# Minibinder mutations against a nuclear transport factor 2 family protein

The target was a nuclear transport factor 2 family protein from Actinomycetes.

Target sequence: MSEKTYVQEYNAVLEALSKYIEGCAKADGSIMRPAFHGDAVMFTATESAVSRVPIQELFDGIERDFKPSNPSSAVVTVDIVGSVASARVDTDNLDGFRFSDFFHLLKTDGEWQIVAKTFHTHSTPSSTPSS

Starting binder sequence: SRANMSPNEREQREKLVEQVRAFVREKVRARKEAGEPLTPRQARRFARFFAAMFGIAEPEMRRIVEEAMAE

In silico complex, binder last:
């Protein structure tokens, strides 16, 4: 197989991230699923614990409990070294919430896939008025 | 230390929990109105998912969901 250039690798990583972004906006886990390795995980934390959550729970929860919306997302960073990458995506107004997502990706069998996600959920200002 | 302590961060987390409570109440109410109220098993999955989504301890999220179901 031919080697890809850095620009081709970068665009392949962006393509995976774009599936996540679209899946969030459309509340459709099947759209984002191809971006993820089948064994991918989310890690979450509370003040006292770290939990490992299989990524299928994200897909199921997005479809079950969210509706299509009009979020605004930006890819903040992408770093690629060999077959390893990290990325940050910030999303405003996903069903009224703001997230910062940190992804780790691996290239296996010629494909970039997300293997881990951690994230921070921001509060929204209390001044969203009903007035 | 400049790296760690923020009463503002604690305040923002409290505001996040309040926002989550309102969000959950709306989702639970919408399911009741559609004739599809959460079963106990569905409520546990719902709580686990949103605990993970929002970084809230699962027992706390379970209380939020249960309170919404009782309304």
């Amino acid at each position: 197989m031919s080697e890809k250039t850095y620009v081709q690798e970068y665009n392949a990583v962006l393509e995976a991230l774009s599936k996540y972004i679209e899946g969030c906006a459309k509340a459709d886990g099947s759209i984002m699923r191809p971006a993820f390795h089948g064994d991918a995980v989310m890690f979450t934390a509370t003040e006292s614990a770290v939990s490992r959550v299989p990524i299928q729970e994200l897909f199921d929860g997005i479809e079950r409990d969210f509706k299509p919306s009009n979020p605004s997302s930006a890819v903040v960073t992408v770093d690629i070294v060999g077959s390893v990458a990290s990325a940050r995506v910030d999303t405003d107004n996903l069903d009224g919430f703001r997230f910062s997502d940190f992804f780790h990706l691996l290239k296996t069998d010629g494909e970039w896939q997300i293997v881990a996600k951690t994230f921070h959920t921001h509060s929204t200002p209390s001044s969203t008025p009903s007035s | 230390s400049r790296a760690n302590m923020s009463p503002n961060e604690r305040e923002q987390r409290e505001k996040l929990v309040e926002q989550v409570r309102a969000f959950v109440r709306e989702k639970v109410r919408a399911r009741k109105e559609a004739g599809e109220p959460l079963t106990p098993r569905q409520a546990r999955r719902f709580a686990r998912f949103f605990a993970a989504m929002f970084g809230i301890a699962e027992p706390e999220m379970r209380r939020i969901v249960e309170e919404a179901m009782a309304e």

None of these binders was made or assayed; all structures and effects on binding are computed predictions.

## 1. Val20→Trp + Ala57→Gln

Val20→Trp + Ala57→Gln was predicted to bind worse than the starting design, which remained the running best. In the binder, Val20 of helix 1 had rested against target Phe97, while loop residue Ala57 had grazed target Thr46. The variant could not be placed reliably on the target. Tryptophan may have been too bulky for valine's space, but the two mutations were not separated.

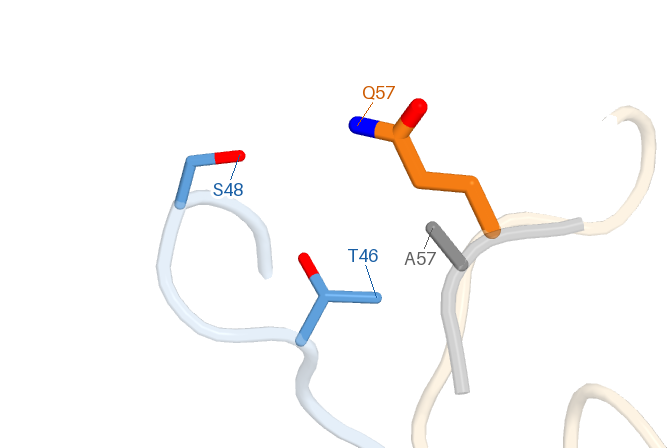
Ala57→Gln near target Thr46 and Ser48, with the old side chain gray, the new one orange and target residues blue. Throughout, dashed lines are the polar contacts of just the one model drawn; the text goes by what most predictions agree on, which may be fewer bonds.

## 2. Arg13→Phe

Arg13→Phe was predicted to be neutral and was not kept. The helix 1 arginine had made only marginal contact with target Glu47, and phenylalanine found no consistent partner. Binder Gln19 also lost its packing against target Ser123. In this background, position 13 seemed to contribute little.

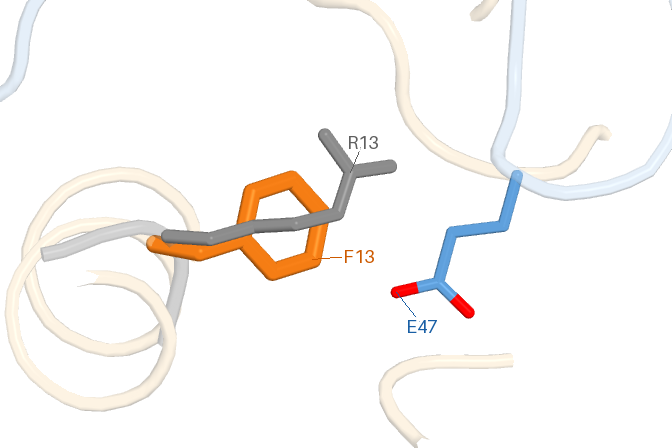
Arg13→Phe shown with target Glu47.

## 3. Arg48→Lys

Computed binding stayed about level with Arg48→Lys, and the running best was unchanged. Neither side chain at this helix 2 position engaged the target steadily, so exchanging one positive charge for another probably mattered little. A new contact between binder Met5 and target Glu47 brought no evident benefit.

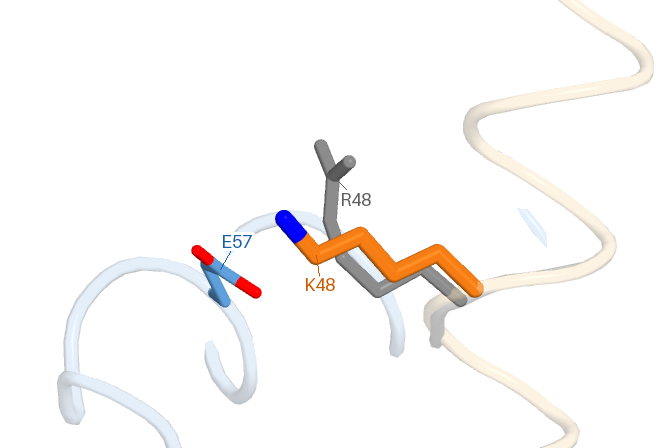
Arg48→Lys shown with target Glu57.

## 4. Gly55→Ser

Gly55→Ser was expected to leave affinity essentially unchanged and was set aside. The loop glycine had brushed target Ala45 and Thr46, whereas serine formed hydrogen bonds to target Thr44 and the Ala45 backbone. Meanwhile, binder Gln19 lost its packing against target Ser123 and Thr124. The changes may have offset each other; new hydrogen bonds also often yield little because they replace bonds to water.

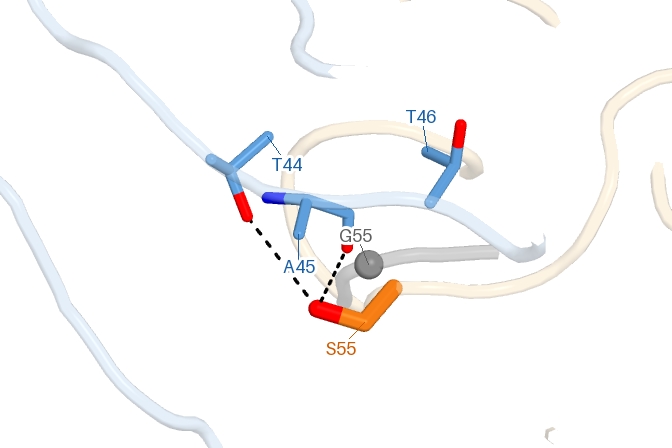
Gly55→Ser beside target Thr44, Ala45 and Thr46.

## 5. Gln12→Asp

The prediction for Gln12→Asp was neutral, so glutamine stayed. Both residues at this helix 1 position only skimmed target Ser123. With so little contact, a shorter side chain and an added negative charge apparently had little to disturb.

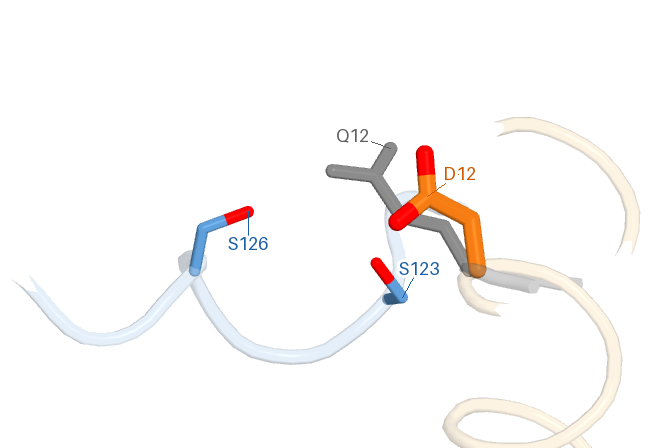
Gln12→Asp with target Ser123 and Ser126.

## 6. Gly55→Ala

Gly55→Ala was predicted to bind about as well as the running best and was not adopted. Alanine kept glycine's glancing contact with target Ala45 and Thr46 and just reached target Thr44. As with serine, the loop seemed to accept a small side chain without profiting from it.

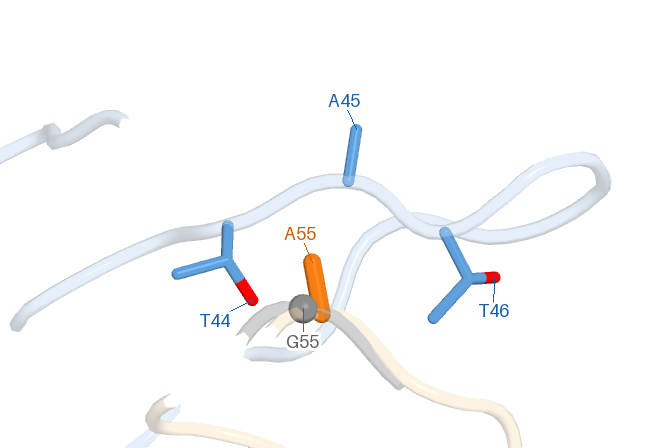
Gly55→Ala beside target Thr44, Ala45 and Thr46.

## 7. Phe46→Tyr

With Phe46→Tyr, computed binding hardly moved, and the starting design stayed in place. The helix 2 phenylalanine had lain against target Asp65. Tyrosine kept that contact, added a hydrogen bond to the same residue and reached target Arg64. However, packing was lost between binder Phe50 and target Phe66, and between binder Gln19 and target Ser123, which may have cancelled the gain.

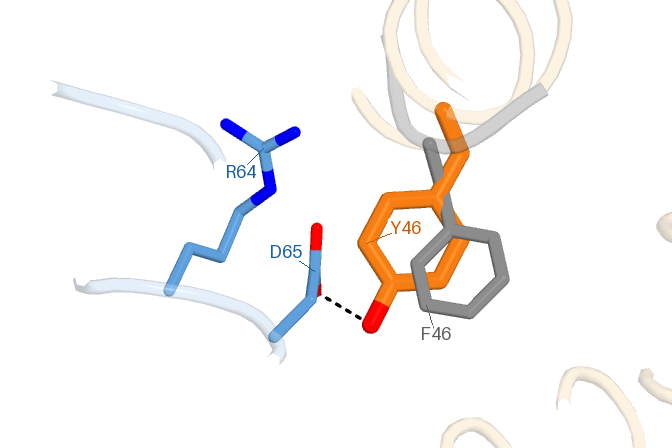
Phe46→Tyr next to target Arg64 and Asp65.

## 8. Lys27→Asn + Ile56→His

Lys27→Asn + Ile56→His was predicted to be strongly deleterious and was rejected. Binder Lys27, on helix 1, had formed a salt bridge with target Asp95, and binder Ile56, in a loop, had lightly touched target Thr46. No dependable binding arrangement emerged for the variant. Losing the charge pair was a plausible cause, although the more polar histidine could also have unsettled the loop.

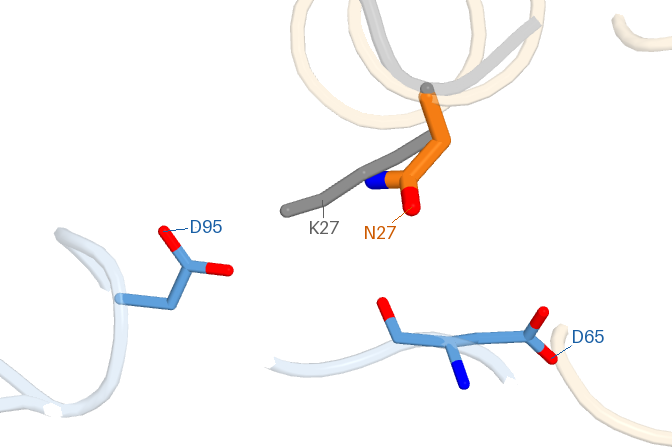
Lys27→Asn with target Asp65 and Asp95, the variant superimposed on the earlier design's pose.

## 9. Ala52→Ile + Glu60→Arg

Ala52→Ile + Glu60→Arg was expected to enhance affinity and became the running best. On binder helix 2, Ala52 had scarcely reached target Thr44, Val53 and Phe119. Isoleucine settled against Thr44 and Val53, and its backbone hydrogen-bonded to Thr44. On binder helix 3, Glu60 had lacked a steady partner, whereas arginine just reached target Glu47. Binder Arg48 also gained a salt bridge with target Glu57.

Fuller hydrophobic packing and a more suitable charge near an acidic target residue could both have helped; neither mutation was tried alone.

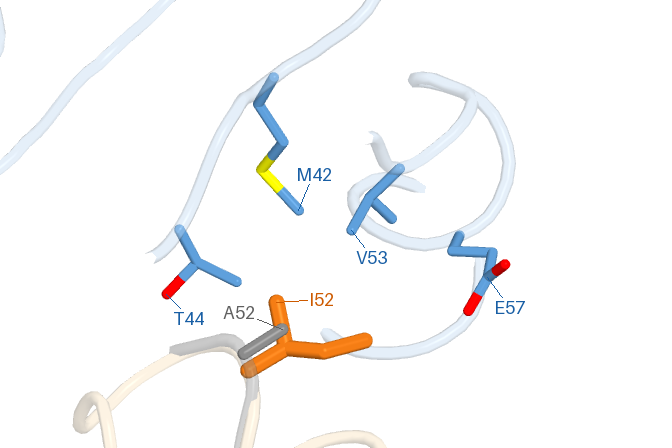
Ala52→Ile among target Met42, Thr44, Val53 and Glu57.

## 10. Ala57→Asn

Against the new running best, Ala57→Asn was predicted to be neutral and was dropped. The loop alanine had grazed target Thr46, and asparagine extended this faint contact to target Glu47. Its amide found no hydrogen bond to the target, which may explain the lack of effect.

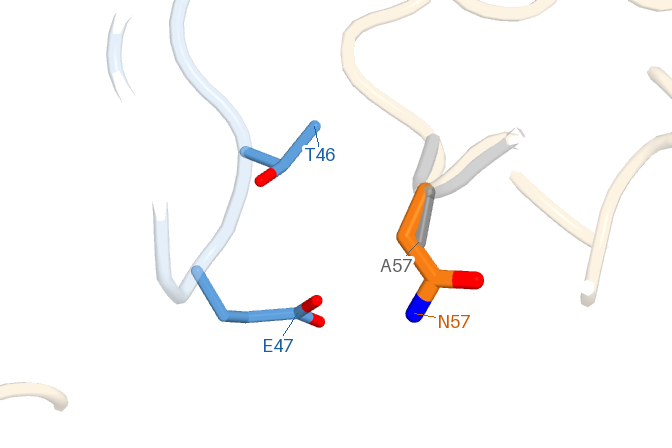
Ala57→Asn near target Thr46 and Glu47.

## 11. Phe54→Thr

Phe54→Thr left computed binding about the same, and phenylalanine was retained. The helix 2 ring had pressed against target Phe97 and Thr121, while threonine made only slight contact with Thr121. Binder Leu16 lost its contact with target Phe97, and binder Arg13 lost a salt bridge with target Glu47.

In exchange, binder Phe50 met target Phe97, and binder Gln19 hydrogen-bonded to the backbone of target Gly96. This rearrangement may have compensated for the missing ring.

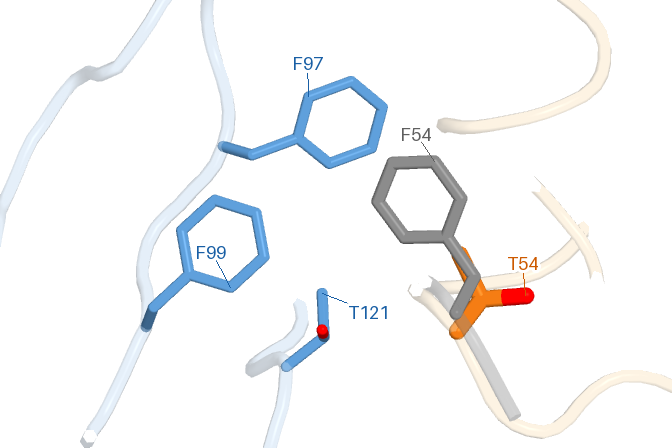
Phe54→Thr with target Phe97, Phe99 and Thr121.

## 12. Arg13→Phe

Arg13→Phe, tried now in the background containing Ile52 and Arg60, was predicted to be beneficial and joined the running best. Arginine had formed a salt bridge with target Glu47; phenylalanine lay against that residue instead, and binder Arg10 took over the bridge. Less favorably, binder Glu14 came near the like charge of Glu47, and binder Lys27 lost its bridge to target Asp95.

The gain may have come from adding packing while a neighbor preserved the charge pair. The same mutation had been neutral in variant 2, where the ring had no steady partner, so its value evidently depended on context.

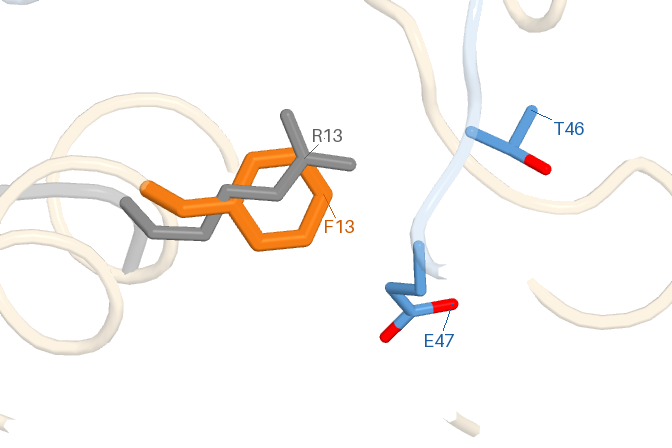
Arg13→Phe beside target Thr46 and Glu47.

## 13. Arg2→Asn + Phe49→Tyr

For Arg2→Asn + Phe49→Tyr, computed binding went down sharply, and both mutations were discarded. Binder Arg2, in a loop, had leaned on target Glu47, whereas asparagine only brushed target Thr46 and Glu47. On binder helix 2, Phe49 had nestled among target Leu58, Gly61, Ile62, Asp65 and Phe66; tyrosine lost Leu58 and Ile62. A hydroxyl may have suited that hydrophobic patch poorly, but the loss could not be assigned to either mutation alone.

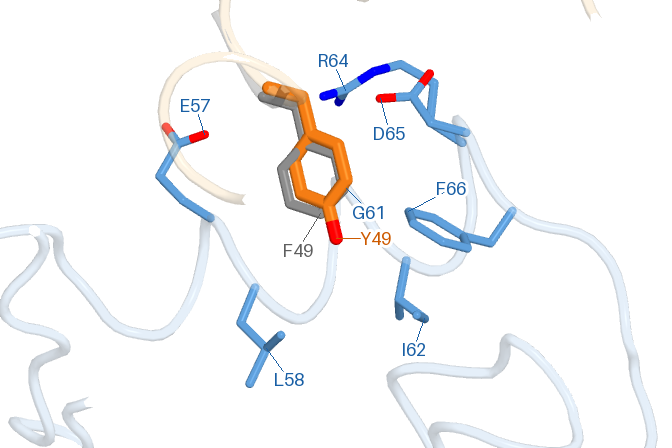
Phe49→Tyr among target residues including Leu58, Gly61, Ile62, Asp65 and Phe66.

## 14. Phe23→Asn

The Phe23→Asn variant was predicted to bind better and became the running best. The helix 1 phenylalanine had sat against target Asp95 and Phe97. Asparagine kept the Phe97 contact and hydrogen-bonded to both the side chain and backbone of Asp95, suggesting that an amide suited this acidic site better than a nonpolar ring.

Binder Lys27 regained its salt bridge with target Asp95, giving up a hydrogen bond to the backbone of target Asp65. Binder Met53 and Phe54 also gained contact with target Phe66.

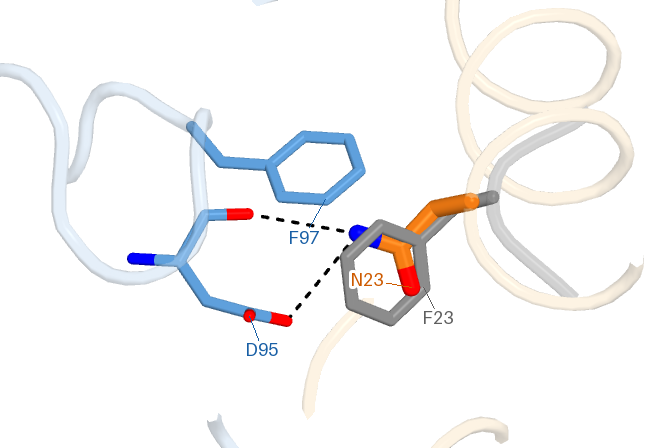
Phe23→Asn next to target Asp95 and Phe97.

## 15. Leu16→His

Leu16→His was expected to reduce affinity and was not kept. From helix 1, leucine had contacted target Phe97, Thr121 and Ser123. Histidine retained the latter two and hydrogen-bonded to Ser123, but lost Phe97. Hydrogen bonds also disappeared between binder Gln12 and target Ser123, and between the backbones of binder Gly55 and target Glu47.

New contacts from binder Gln19 to target Phe97 and from binder Lys27 to the target Asp65 backbone apparently did not compensate. A hydrophobic side chain probably suited position 16 better.

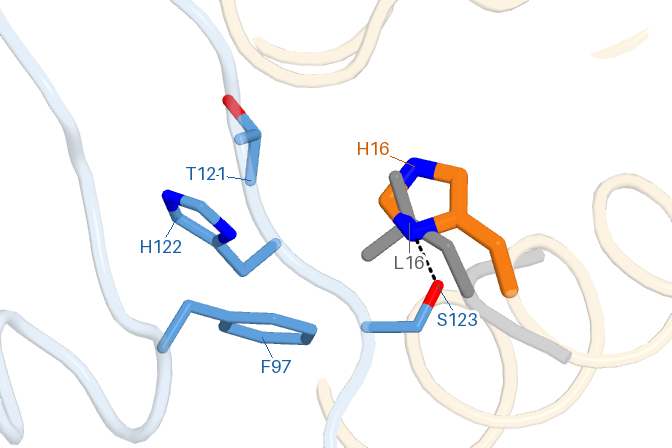
Leu16→His with target Phe97, Thr121, His122 and Ser123.

## 16. Gln19→Arg

No appreciable change in affinity was expected from Gln19→Arg, so the running best stood. The helix 1 glutamine had contacted target Ser123 and Thr124, hydrogen-bonding to the latter. Arginine instead bonded to the backbone of target Gly96 and lay along target Phe97 and Pro125, while binder Lys27 gained contact with target Lys67. One set of interactions seemed to replace another of similar worth.

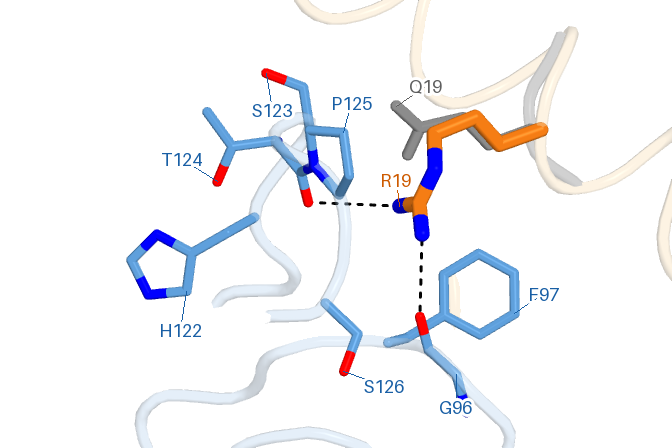
Gln19→Arg with target Gly96, Phe97 and the stretch from His122 to Ser126.

## 17. Lys27→Glu

Lys27→Glu was predicted to be deleterious, and lysine stayed. Reversing the charge replaced the salt bridge to target Asp95 with one to target Lys67. Binder Asn23 lost its hydrogen bonds to Asp95, and binder Met53 lost contact with target Phe66, although binder Arg45 and Phe49 gained contacts with target Arg64 and Leu58, respectively. The lysine bridge was probably worth more because it belonged to a wider polar network around target Asp95.

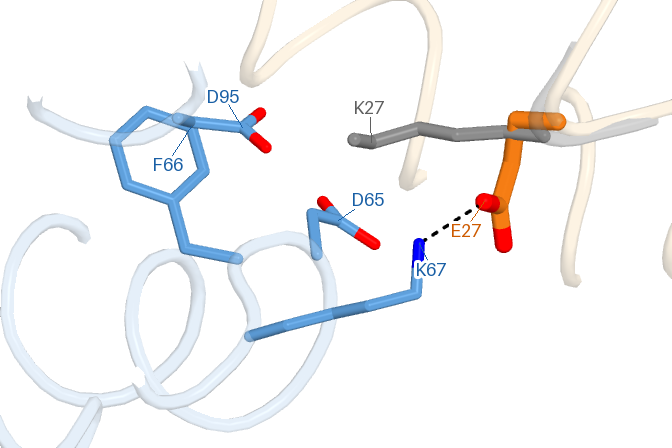
Lys27→Glu with target Asp65, Phe66, Lys67 and Asp95.

## 18. Lys27→Gly + Arg60→Leu

Lys27→Gly + Arg60→Leu was predicted to bind far worse and was rejected. Binder Lys27 and Arg60 had formed salt bridges with target Asp95 and Glu47, respectively, and neither replacement held a lasting contact. Binder Asn23 also lost its hydrogen bond to the target Asp95 side chain, and binder Phe13 left target Glu47.

Moving binder Glu14 away from Glu47 and bringing binder Phe49 against target Leu58 did not rescue the variant. Removing both bridges probably hurt, and glycine can destabilize a helix, but the individual contributions were unresolved.

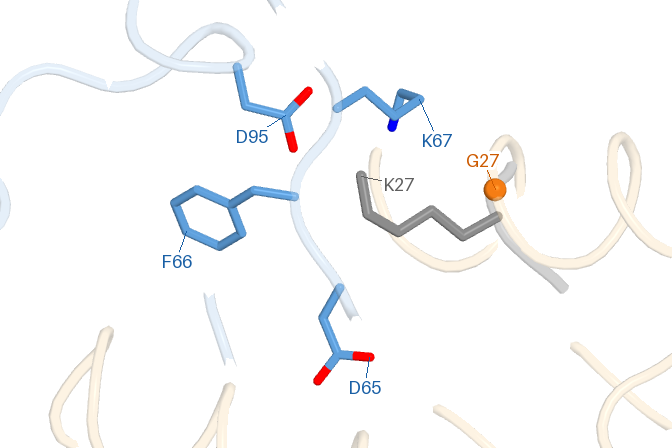
Lys27→Gly with target Asp65, Phe66, Lys67 and Asp95.

## What the predictions favored

The overall best was variant 14, carrying Arg13→Phe + Phe23→Asn + Ala52→Ile + Glu60→Arg. It was predicted to bind far better than the starting design, with a confidently modelled interface.

Final binder sequence: SRANMSPNEREQFEKLVEQVRANVREKVRARKEAGEPLTPRQARRFARFFAIMFGIAEPRMRRIVEEAMAE

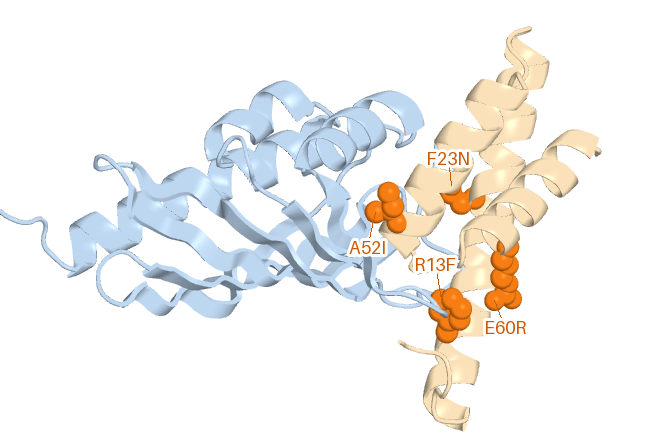
The final complex, with the target pale blue, the binder pale orange and side chains that differ from the start as orange spheres.

The predictions favored a hydrophobic center. Binder Leu16 and Val20 covered target Phe97, while binder Phe49, Phe50, Met53 and Phe54 gathered around target Phe66, the last two also reaching target Phe99. Binder Ile52 extended the packing to target Thr44 and Val53.

Around that center, the predictions favored partners for the target's acidic residues. Target Asp95 was best served by a hydrogen-bonding amide at binder position 23 and a positive charge at 27. Target Glu47 was met by binder Arg10, Arg60 and the Phe13 ring, and target Glu57 by binder Arg48. The single substitutions tried at binder positions 12, 19, 46, 48, 54, 55 and 57 made little predicted difference, even when they added hydrogen bonds.

The predictions argued against histidine at binder position 16 and against replacing Lys27, since every variant lacking it fared worse. Tryptophan at 20 and tyrosine at 49 also looked best avoided, though each was tried only alongside another mutation.